A tyrosine on one strand of the FHA domain protein from Butyrivibrio crossotus lies where the two chains of an antibody Fv meet, touched by the third loop of each. The designs below vary this antibody. Their structures and outcomes are all computational predictions, assessed at the interface, and none is measured.

Target: MDSESLNKRGYIEGIRGVYAGYIIELEQGEQLIIGSSGSEANLVIRSDNVSSMHCVITCNGIVGSYIVTDFSKEGTYLSDGTRLSYGNPAIVPANTIVYIGDIENAFKVR

Starting antibody: VH: EVKLDETGGGLVQPGRPMKLSCVASGFTFSEFIMNWVRQSPEKGLEWVAQIKYESAGSETYYSDSVKGRFTISRDDSKSSVYLQMNNLRVEDMGIYYCTGFRARANYWGQGTSVTVSS VL: DVVMTQTPLSLPVSLGDQASISCRSSQSALEYNPFLPLRWYLQKPGQSPKVLIYKVSKRYSGVPDRFSGSGSGTDFTLKISRVEAEDLGVYFCSQDDPRSFTFGGGTKLEIK

The two are predicted to dock like this:
């Protein structure tokens, strides 16, 4: 198995909120850190319903899945209704919508 | 094979309207954020308006210099984006480009010239 | 509102020189975000802008490796290691605001 077959990029599409319509490319080893504080996050959503460091999304390395870890007060939610457990990495399949604090900040992991 | 073709430019007197059109081919137009960007010698490249695609909410956004006078719209069945420009001013003069993006993909048309003169 | 400031406005060079173009974003507001596209464009006379670099440092397909982008925070740089005649024109940096575009004022790369 060569490294090319394991080096897949992640794509995270803004569905609702300030990033609606943007597609964020996420390489293996990169962390997308979503939050309300630019000193703690690298994708900033300025909202009272978003923690300063709200959640972290990475590529799982397996095609079609992501790792999402919640660090928020307000919650990180999946489109199946699941609220992620604080601090516990969750494997999230492609085409799941991830809500950041409320329904007004939504991203689809592709 | 990707192409964006702007039309509708020309000479117009101040205070009059003009409508620009941009027809796309060679890509899935309905998945792209579309923008109008204008260029003049005095101001360089200047963003004018944006329209999101349907699954991203279809919202429109305008620069302060054109808000209330210009309207961006799209027709995905015709792979087209439009700019209705009302109450044109001399400072609106320039070359108008339609441009679209999705992730790393970014396409530009060749531009259409708008001259605002009495 | 984000303002992108490019320097220099004009950069005279000899062919084969190294060239360096700077772009500064007022969006220190708040923090550099490497996941929002920061792009570099080249516009040749009579043509529309063509993208060279996206995501600060990633070359678009077909762009020669003599072009390199770098930067962090509010300060970004495009370097050309050996200028060729086809590289002449006006360079623009651009930053996507989630609801708009913002462009730098341009840098004209021209022969001395």
């Amino acid at each position: 198995m060569d490294s090319e077959s394991l080096n897949k990029r992640g794509y995270i599409e803004g569905i609702r909120g300030v990033y609606a319509g943007y597609i964020i490319e996420l390489e293996q080893g990169e962390q997308l850190i979503i939050g309300s504080s630019g000193s703690e996050a690298n994708l900033v959503i300025r909202s009272d319903n978003v923690s300063s460091m709200h959640c972290v999304i990475t590529c799982n390395g397996i095609v079609g899945s992501y790792i999402v870890t919640d660090f928020s007060k307000e919650g990180t939610y999946l489109s199946d209704g699941t609220r992620l457990s604080y601090g516990n990495p969750a494997i999230v399949p492609a085409n799941t919508i991830v809500y950041i604090g409320d329904i007004e900040n939504a991203f689809k992991v592709r | 094979e990707v192409k964006l073709d702007e039309t509708g430019g020309g000479l117009v007197q101040p205070g009059r309207p003009m409508k620009l059109s941009c027809v796309a081919s060679g890509f899935t137009f309905s998945e792209f954020i579309m923008n109008w960007v204008r260029q003049s010698p005095e101001k360089g490249l200047e963003w004018v308006a944006q329209i999101k695609y349907e699954s991203a909410g279809s919202e429109t956004y305008y620069s302060d210099s054109v808000k209330g006078r210009f309207t961006i719209s799209r027709d995905d069945s015709k792979s087209s984006v439009y700019l209705q420009m009302n109450n044109l001013r001399v400072e609106d003069m320039g070359i108008y480009y339609c441009t679209g993006f999705r992730a790393r993909a970014n396409y530009w048309g060749q531009g259409t010239s708008v001259t605002v003169s009495s | 509102d984000v303002v992108m400031t490019q320097t220099p406005l004009s950069l005279p060079v000899s062919l084969g020189d190294q060239a360096s173009i700077s772009c500064r974003s007022s969006q220190s507001a708040l923090e550099y975000n490497p996941f929002l596209p920061l792009r570099w464009y080249l516009q040749k006379p009579g043509q529309s802008p063509k993208v060279l670099i996206y995501k600060v440092s990633k070359r678009y397909s077909g762009v020669p490796d003599r072009f390199s982008g770098s930067g962090s925070g509010t300060d970004f740089t495009l370097k050309i290691s050996r200028v060729e005649a086809e590289d002449l024109g006006v360079y623009f940096c651009s930053q996507d605001d989630p609801r708009s575009f913002t462009f730098g004022g341009g840098t004209k790369l021209e022969i001395k």

Numbering is sequential along each chain. The tyrosine is target Tyr22, flanked by nonpolar Ile23 and Ile24, with acidic Glu13, Glu25, Glu27 and Glu30 nearby. Each design modifies, and is compared with, the best so far, called the incumbent.

## Design 1

Light-chain D96L removes the charge from a CDR-L3 aspartate resting against target Tyr22. The predicted effect is negative, and no reliable pose emerges. The ring's neighbour may need to be polar, or this loop may depend on aspartate for its shape.

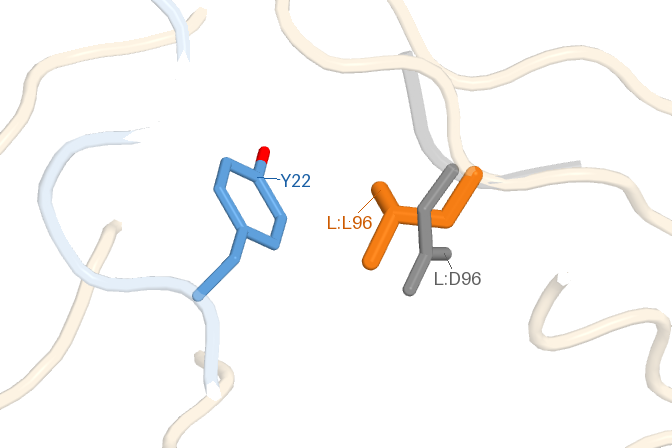
Light-chain D96L beside target Tyr22, with the old side chain gray, the new orange and target residues blue. The close-ups each come from a single predicted structure, whose polar contacts are dashed; the discussion ignores those that don't recur across predictions.

## Design 2

Heavy-chain Y53L replaces a tyrosine that hydrogen-bonds to target Glu13 and the Gly21 backbone. Light-chain P98L replaces a proline lying against target Val18 and Tyr19, its backbone bonded to Tyr22. The modelled interaction gets weaker, and the pose is uncertain. Lost hydrogen bonds or a looser CDR-L3 could be responsible.

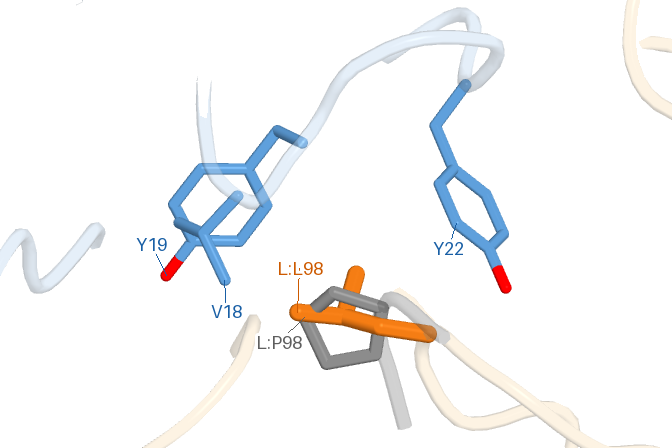
Light-chain P98L with target Val18, Tyr19 and Tyr22.

## Design 3

Heavy-chain R102K alters a CDR-H3 arginine that forms a salt bridge with target Glu13 and lies against Ile23, near Arg110. The design is predicted to bind far more weakly and has no dependable pose. Lysine keeps the charge, so arginine's reach or flat guanidinium group probably matters.

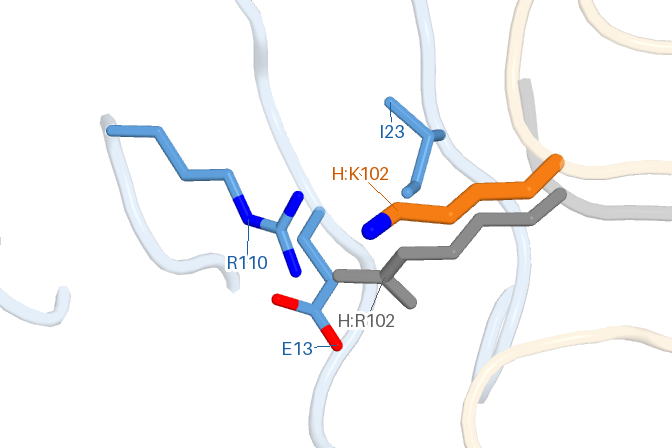
Heavy-chain R102K with target Glu13, Ile23 and Arg110.

## Design 4

Heavy-chain F101L removes a ring that contacts target Tyr22. It comes with light-chain L30R, E31Q and S100P, where the old residues respectively graze target Gly38 and Arg46, contact Ser39 and brush Tyr22. The combination is predicted to impair binding. Without a trustworthy pose, lost aromatic packing is only one candidate cause.

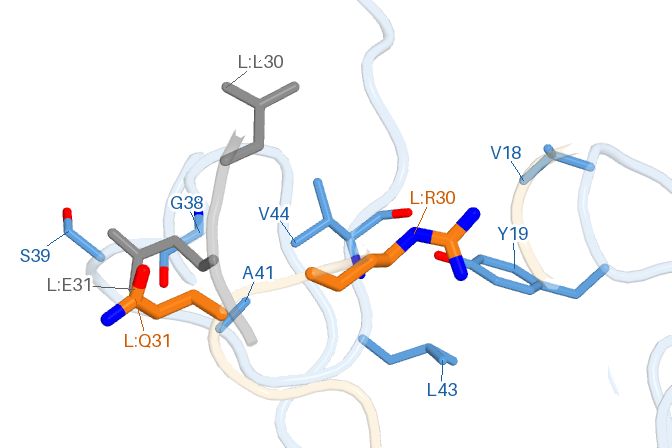
Light-chain L30R and E31Q, laid onto the earlier pose, near target Gly38, Ser39 and Val44.

## Design 5

Heavy-chain Y53R changes the tyrosine bonded to target Glu13 and Gly21, and heavy-chain A103M enlarges an alanine on Ile23. Light-chain E31N and S100Y replace residues beside target Ser39 and Tyr22. The predicted effect is neutral.

Heavy-chain Arg53 keeps the Gly21 bond and takes over the Glu13 salt bridge from heavy-chain Arg102, which pairs with target Glu25 instead. The methionine reaches target Ile24 and Glu25, the light-chain replacements contact little, and CDR-H2 loses contacts with target Ala20. Gains and losses appear to cancel.

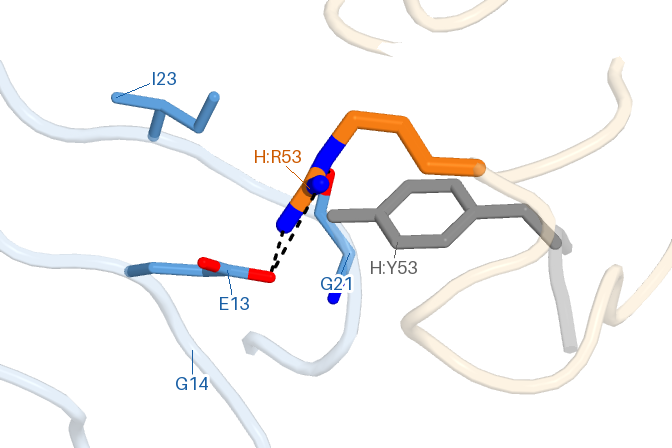
Heavy-chain Y53R with target Glu13, Gly21 and Ile23.

## Design 6

Heavy-chain Y53I removes the tyrosine's bonds to target Glu13 and Gly21, while light-chain Y54R changes a framework residue skimming target Arg9 and Glu25. The modelled interaction gets much weaker, with no settled pose. Isoleucine's inability to hydrogen-bond through its side chain, or added positive charge near target Arg9, may contribute.

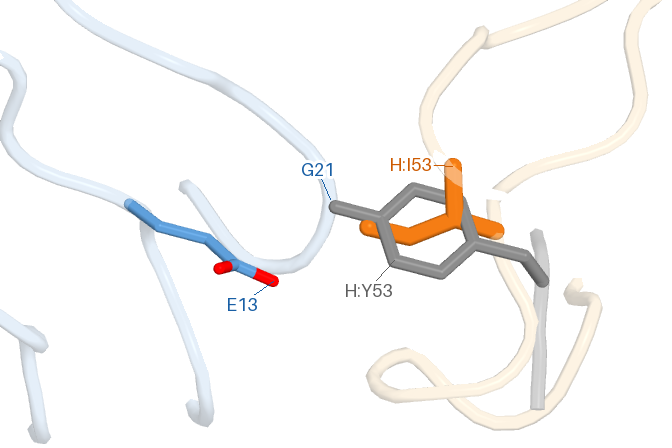
Heavy-chain Y53I with target Glu13 and Gly21.

## Design 7

Heavy-chain S55G trims a serine that grazes target Ile15. Light-chain N33Y replaces an asparagine bonded to the backbone of target Asn42. The pair is predicted to improve binding and joins the incumbent. The tyrosine settles against target Ile24 and Leu32, while the glycine remains marginal. Covering nonpolar surface may help, although glycine's flexibility could also contribute.

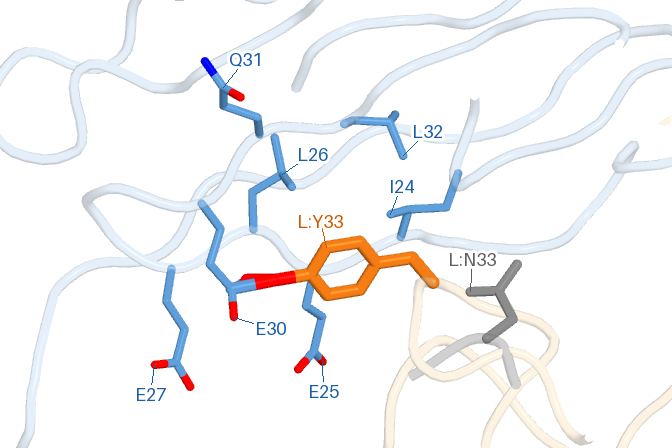
Light-chain N33Y, with the old binder laid onto the new pose, near target Ile24 and Leu32.

## Design 8

Heavy-chain A56F enlarges an alanine against target Ala20. Light-chain F35L changes a phenylalanine that initially covered target Ile24, Leu26 and Leu32 but now has no consistent contact. The predicted effect is strongly negative, and the pose is unresolved. The new ring may crowd target Ala20, or the old one may support CDR-L1.

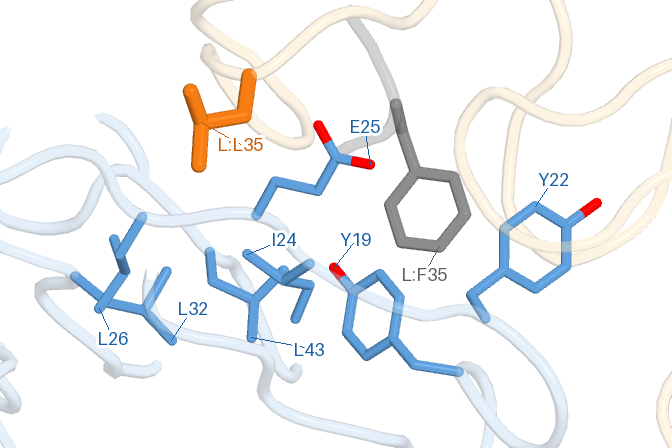
Light-chain F35L, laid onto the earlier pose, near target Ile24, Leu26 and Leu32.

## Design 9

Heavy-chain R102Y puts a neutral ring in place of the arginine between target Glu13, Ile23 and Arg110. This is predicted to impair binding severely. The tyrosine contacts target Tyr11 and Ile23 and hydrogen-bonds to Arg110, but the antibody shifts, and heavy-chain Ile33 and Lys52 lose target Gly21 and Ala20, respectively. Relieving charge repulsion apparently fails to repay that displacement.

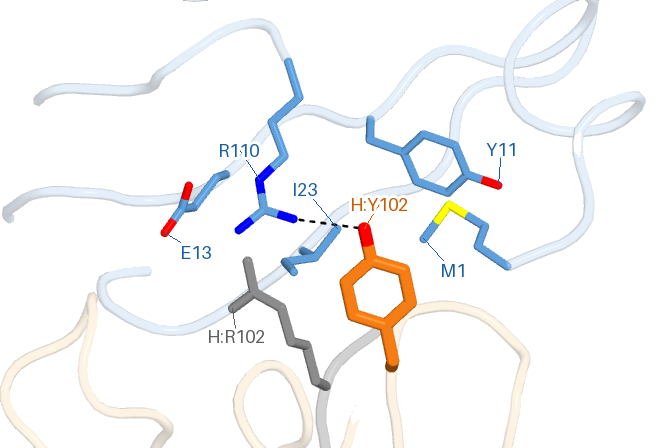
Heavy-chain R102Y with target Tyr11, Glu13, Ile23 and Arg110.

## Design 10

Heavy-chain R102Y recurs with heavy-chain Y53S, so both residues bonded to target Glu13 change. The design is predicted to bind more weakly. The serine finds no lasting partner, the tyrosine again meets target Ile23 and Arg110, and the same contacts with Ala20 and Gly21 disappear as the pose moves. The loss is smaller than with R102Y alone, for reasons the contacts leave unclear.

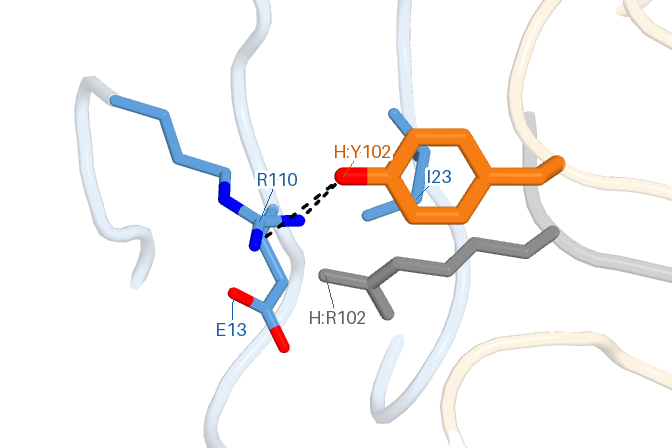
Heavy-chain R102Y with target Glu13, Ile23 and Arg110.

## Design 11

Light-chain Y32Q replaces a tyrosine brushing target Asn42, and light-chain P34L a proline with no steady partner. The modelled interaction is essentially unchanged. The glutamine contacts target Asn42 and Val44, and the leucine reaches target Glu30. These peripheral contacts may be worth little, or may be offset by a more flexible loop.

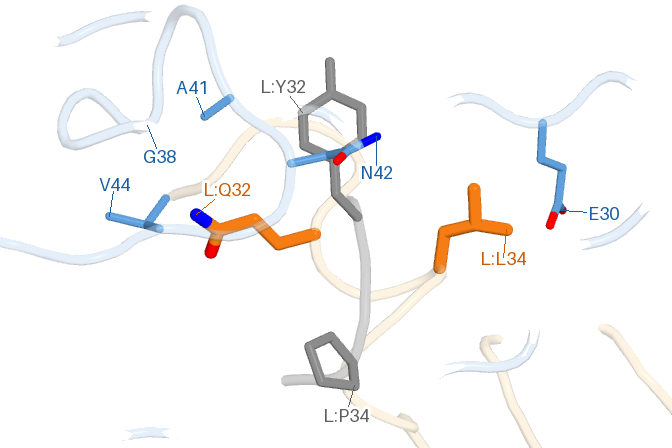
Light-chain Y32Q and P34L, with the old binder laid onto the new pose, near target Glu30, Asn42 and Val44.

## Design 12

Heavy-chain K52R and Y53N change the residues bonded to target Ala20 and to Glu13 and Gly21, respectively. Light-chain L30E and P37F change residues without stable target contacts. The design is predicted to bind far more tightly and becomes the incumbent.

In a shifted pose, heavy-chain Arg52 bonds to the backbones of target Val18 and Ala20 and lies against Tyr22, while heavy-chain Asn53 only grazes Gly21. Light-chain Phe37 nestles among target Tyr19, Tyr22, Ile24 and Leu43. Light-chain Ala29 and Glu30 pair backbone to backbone with target Ser39 and Gly38. Filling a nonpolar patch and satisfying backbone groups plausibly explain the gain, though no replacement is isolated. Heavy-chain Arg102 loses its Glu13 salt bridge, which thus seems dispensable.

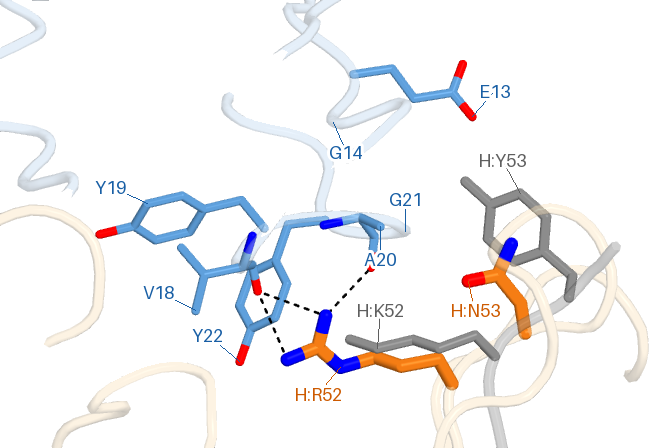
Heavy-chain K52R and Y53N with target Glu13, Val18, Ala20, Gly21 and Tyr22.

## Design 13

Light-chain L36R puts a charge where leucine now packs against target Ile24, Asn42 and Leu43. The modelled interaction gets far weaker. The arginine leaves that patch, forming a salt bridge with target Glu30 and a hydrogen bond to the Gln31 backbone. These polar contacts seem a poor substitute for nonpolar packing.

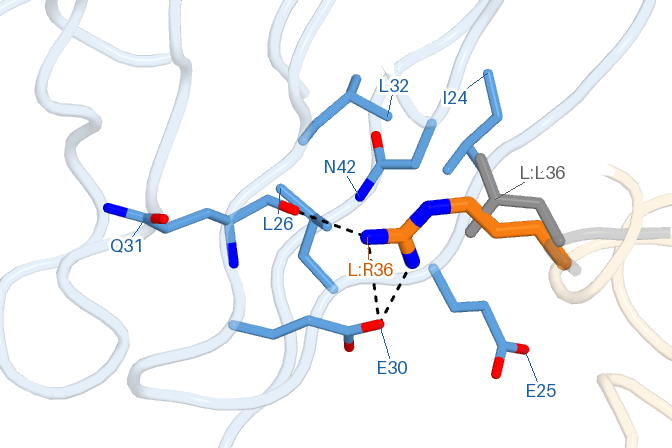
Light-chain L36R with target Ile24, Glu30, Gln31 and Asn42.

## Design 14

Heavy-chain R102K changes the arginine on target Ile23, and light-chain L36T shortens the leucine on target Ile24, Asn42 and Leu43. The predicted effect is negative. Lysine retains Ile23, but threonine trades the packing for a bond to the Asn42 backbone, and light-chain Asp96 loses target Tyr22. Both positions have already proved sensitive, so either could be responsible.

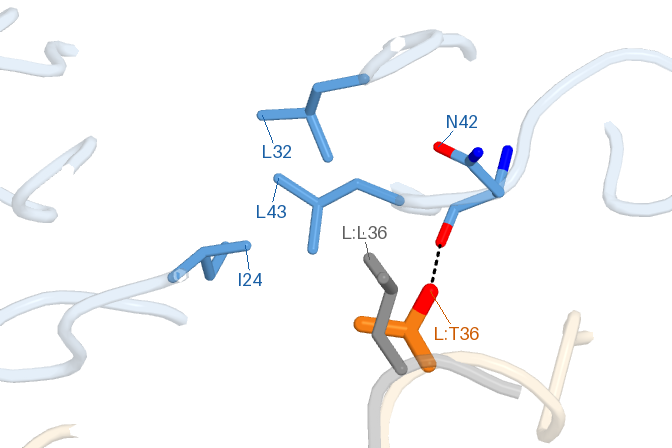
Light-chain L36T with target Ile24, Asn42 and Leu43.

## Design 15

Heavy-chain N53R lengthens the asparagine grazing target Gly21. Predicted binding stays about level. The arginine gains a salt bridge with target Glu13 and a bond to the Gly21 backbone, but approaches Arg110, and light-chain Asp96 loses target Tyr22. Repulsion and lost packing may offset the new bonds.

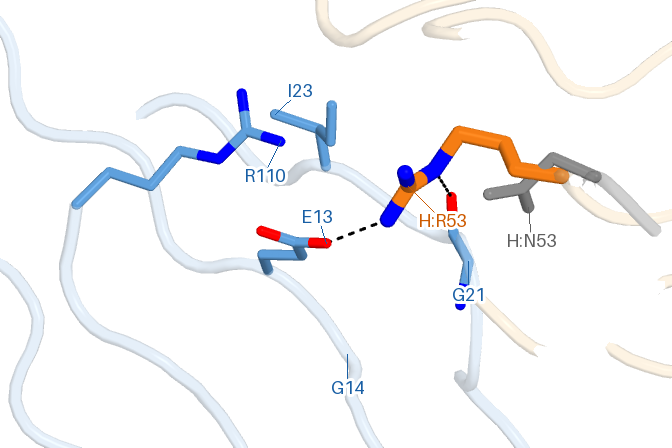
Heavy-chain N53R with target Glu13, Gly21 and Arg110.

## Design 16

Light-chain Y33N restores the original asparagine in place of a tyrosine now lying against target Gly38 and Asn42. The predicted effect is positive, and the replacement is carried forward. Asparagine keeps both contacts and adds a hydrogen bond to the target Ala41 backbone. With this position moved from a nonpolar patch to a polar loop, a small amide probably fits better.

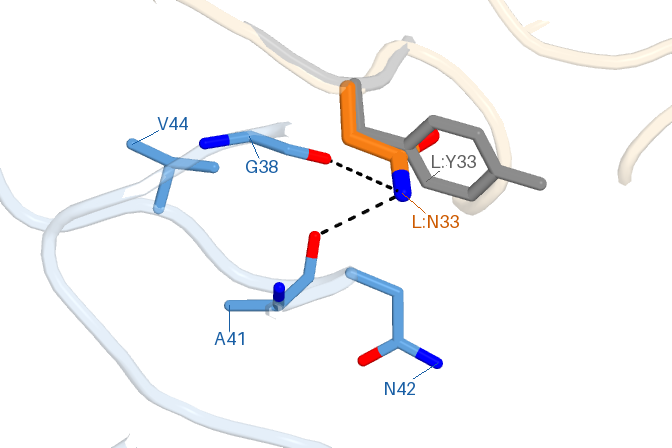
Light-chain Y33N with target Gly38, Ala41 and Asn42.

## Design 17

Heavy-chain R104Y removes a salt bridge with target Glu25. Light-chain A29I changes the alanine backbone-bonded to target Ser39, F37Y adds a hydroxyl to the ring among target Tyr19, Tyr22, Ile24 and Leu43, and D96T replaces an aspartate now hydrogen-bonded to Tyr22. Together they are predicted to impair binding greatly.

The salt bridge and both hydrogen bonds give way to simple packing, and light-chain Tyr37 retains only target Tyr22. Its hydroxyl may be unwelcome in the nonpolar patch, but the losses cannot be separated.

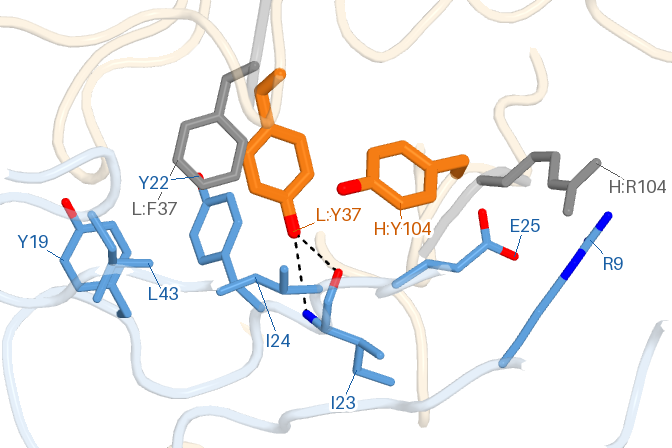
Light-chain F37Y and heavy-chain R104Y with target Tyr19, Tyr22, Ile24, Glu25 and Leu43.

## Overall result

Design 16 is the best and is predicted to bind far more tightly than the start. It carries heavy-chain K52R, Y53N and S55G with light-chain L30E and P37F.

Final antibody: VH: EVKLDETGGGLVQPGRPMKLSCVASGFTFSEFIMNWVRQSPEKGLEWVAQIRNEGAGSETYYSDSVKGRFTISRDDSKSSVYLQMNNLRVEDMGIYYCTGFRARANYWGQGTSVTVSS VL: DVVMTQTPLSLPVSLGDQASISCRSSQSAEEYNPFLFLRWYLQKPGQSPKVLIYKVSKRYSGVPDRFSGSGSGTDFTLKISRVEAEDLGVYFCSQDDPRSFTFGGGTKLEIK

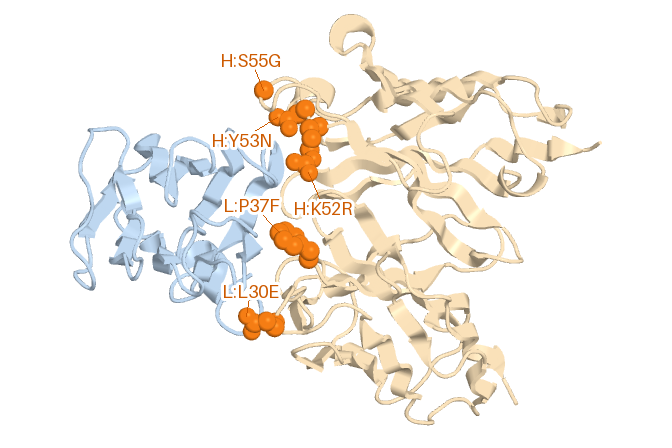
The final complex, with the target pale blue, the antibody pale orange and side chains differing from the start as orange spheres.

The predictions favor enclosing target Tyr22 with heavy-chain Arg52 and Phe101 and light-chain Phe37, Asp96 and Pro98. The adjoining patch at target Ile24 and Leu43 suits nonpolar side chains, here light-chain Leu36 and Phe37. Exposed target backbone takes hydrogen bonds: Val18 and Ala20 from heavy-chain Arg52, Gly38 and Ser39 from the CDR-L1 backbone, and Ala41 from light-chain Asn33. Heavy-chain Arg104 and light-chain Lys55 and Lys58 meet target Glu25, Glu30 and Glu27, respectively.

Single replacements give the firmest guidance. They favor keeping heavy-chain Arg102 over lysine or tyrosine, light-chain Asp96 over leucine and, in the final pose, light-chain Asn33 over tyrosine. They argue against trading the packing of light-chain Leu36 for a charge, and suggest little benefit from adding a salt bridge to target Glu13.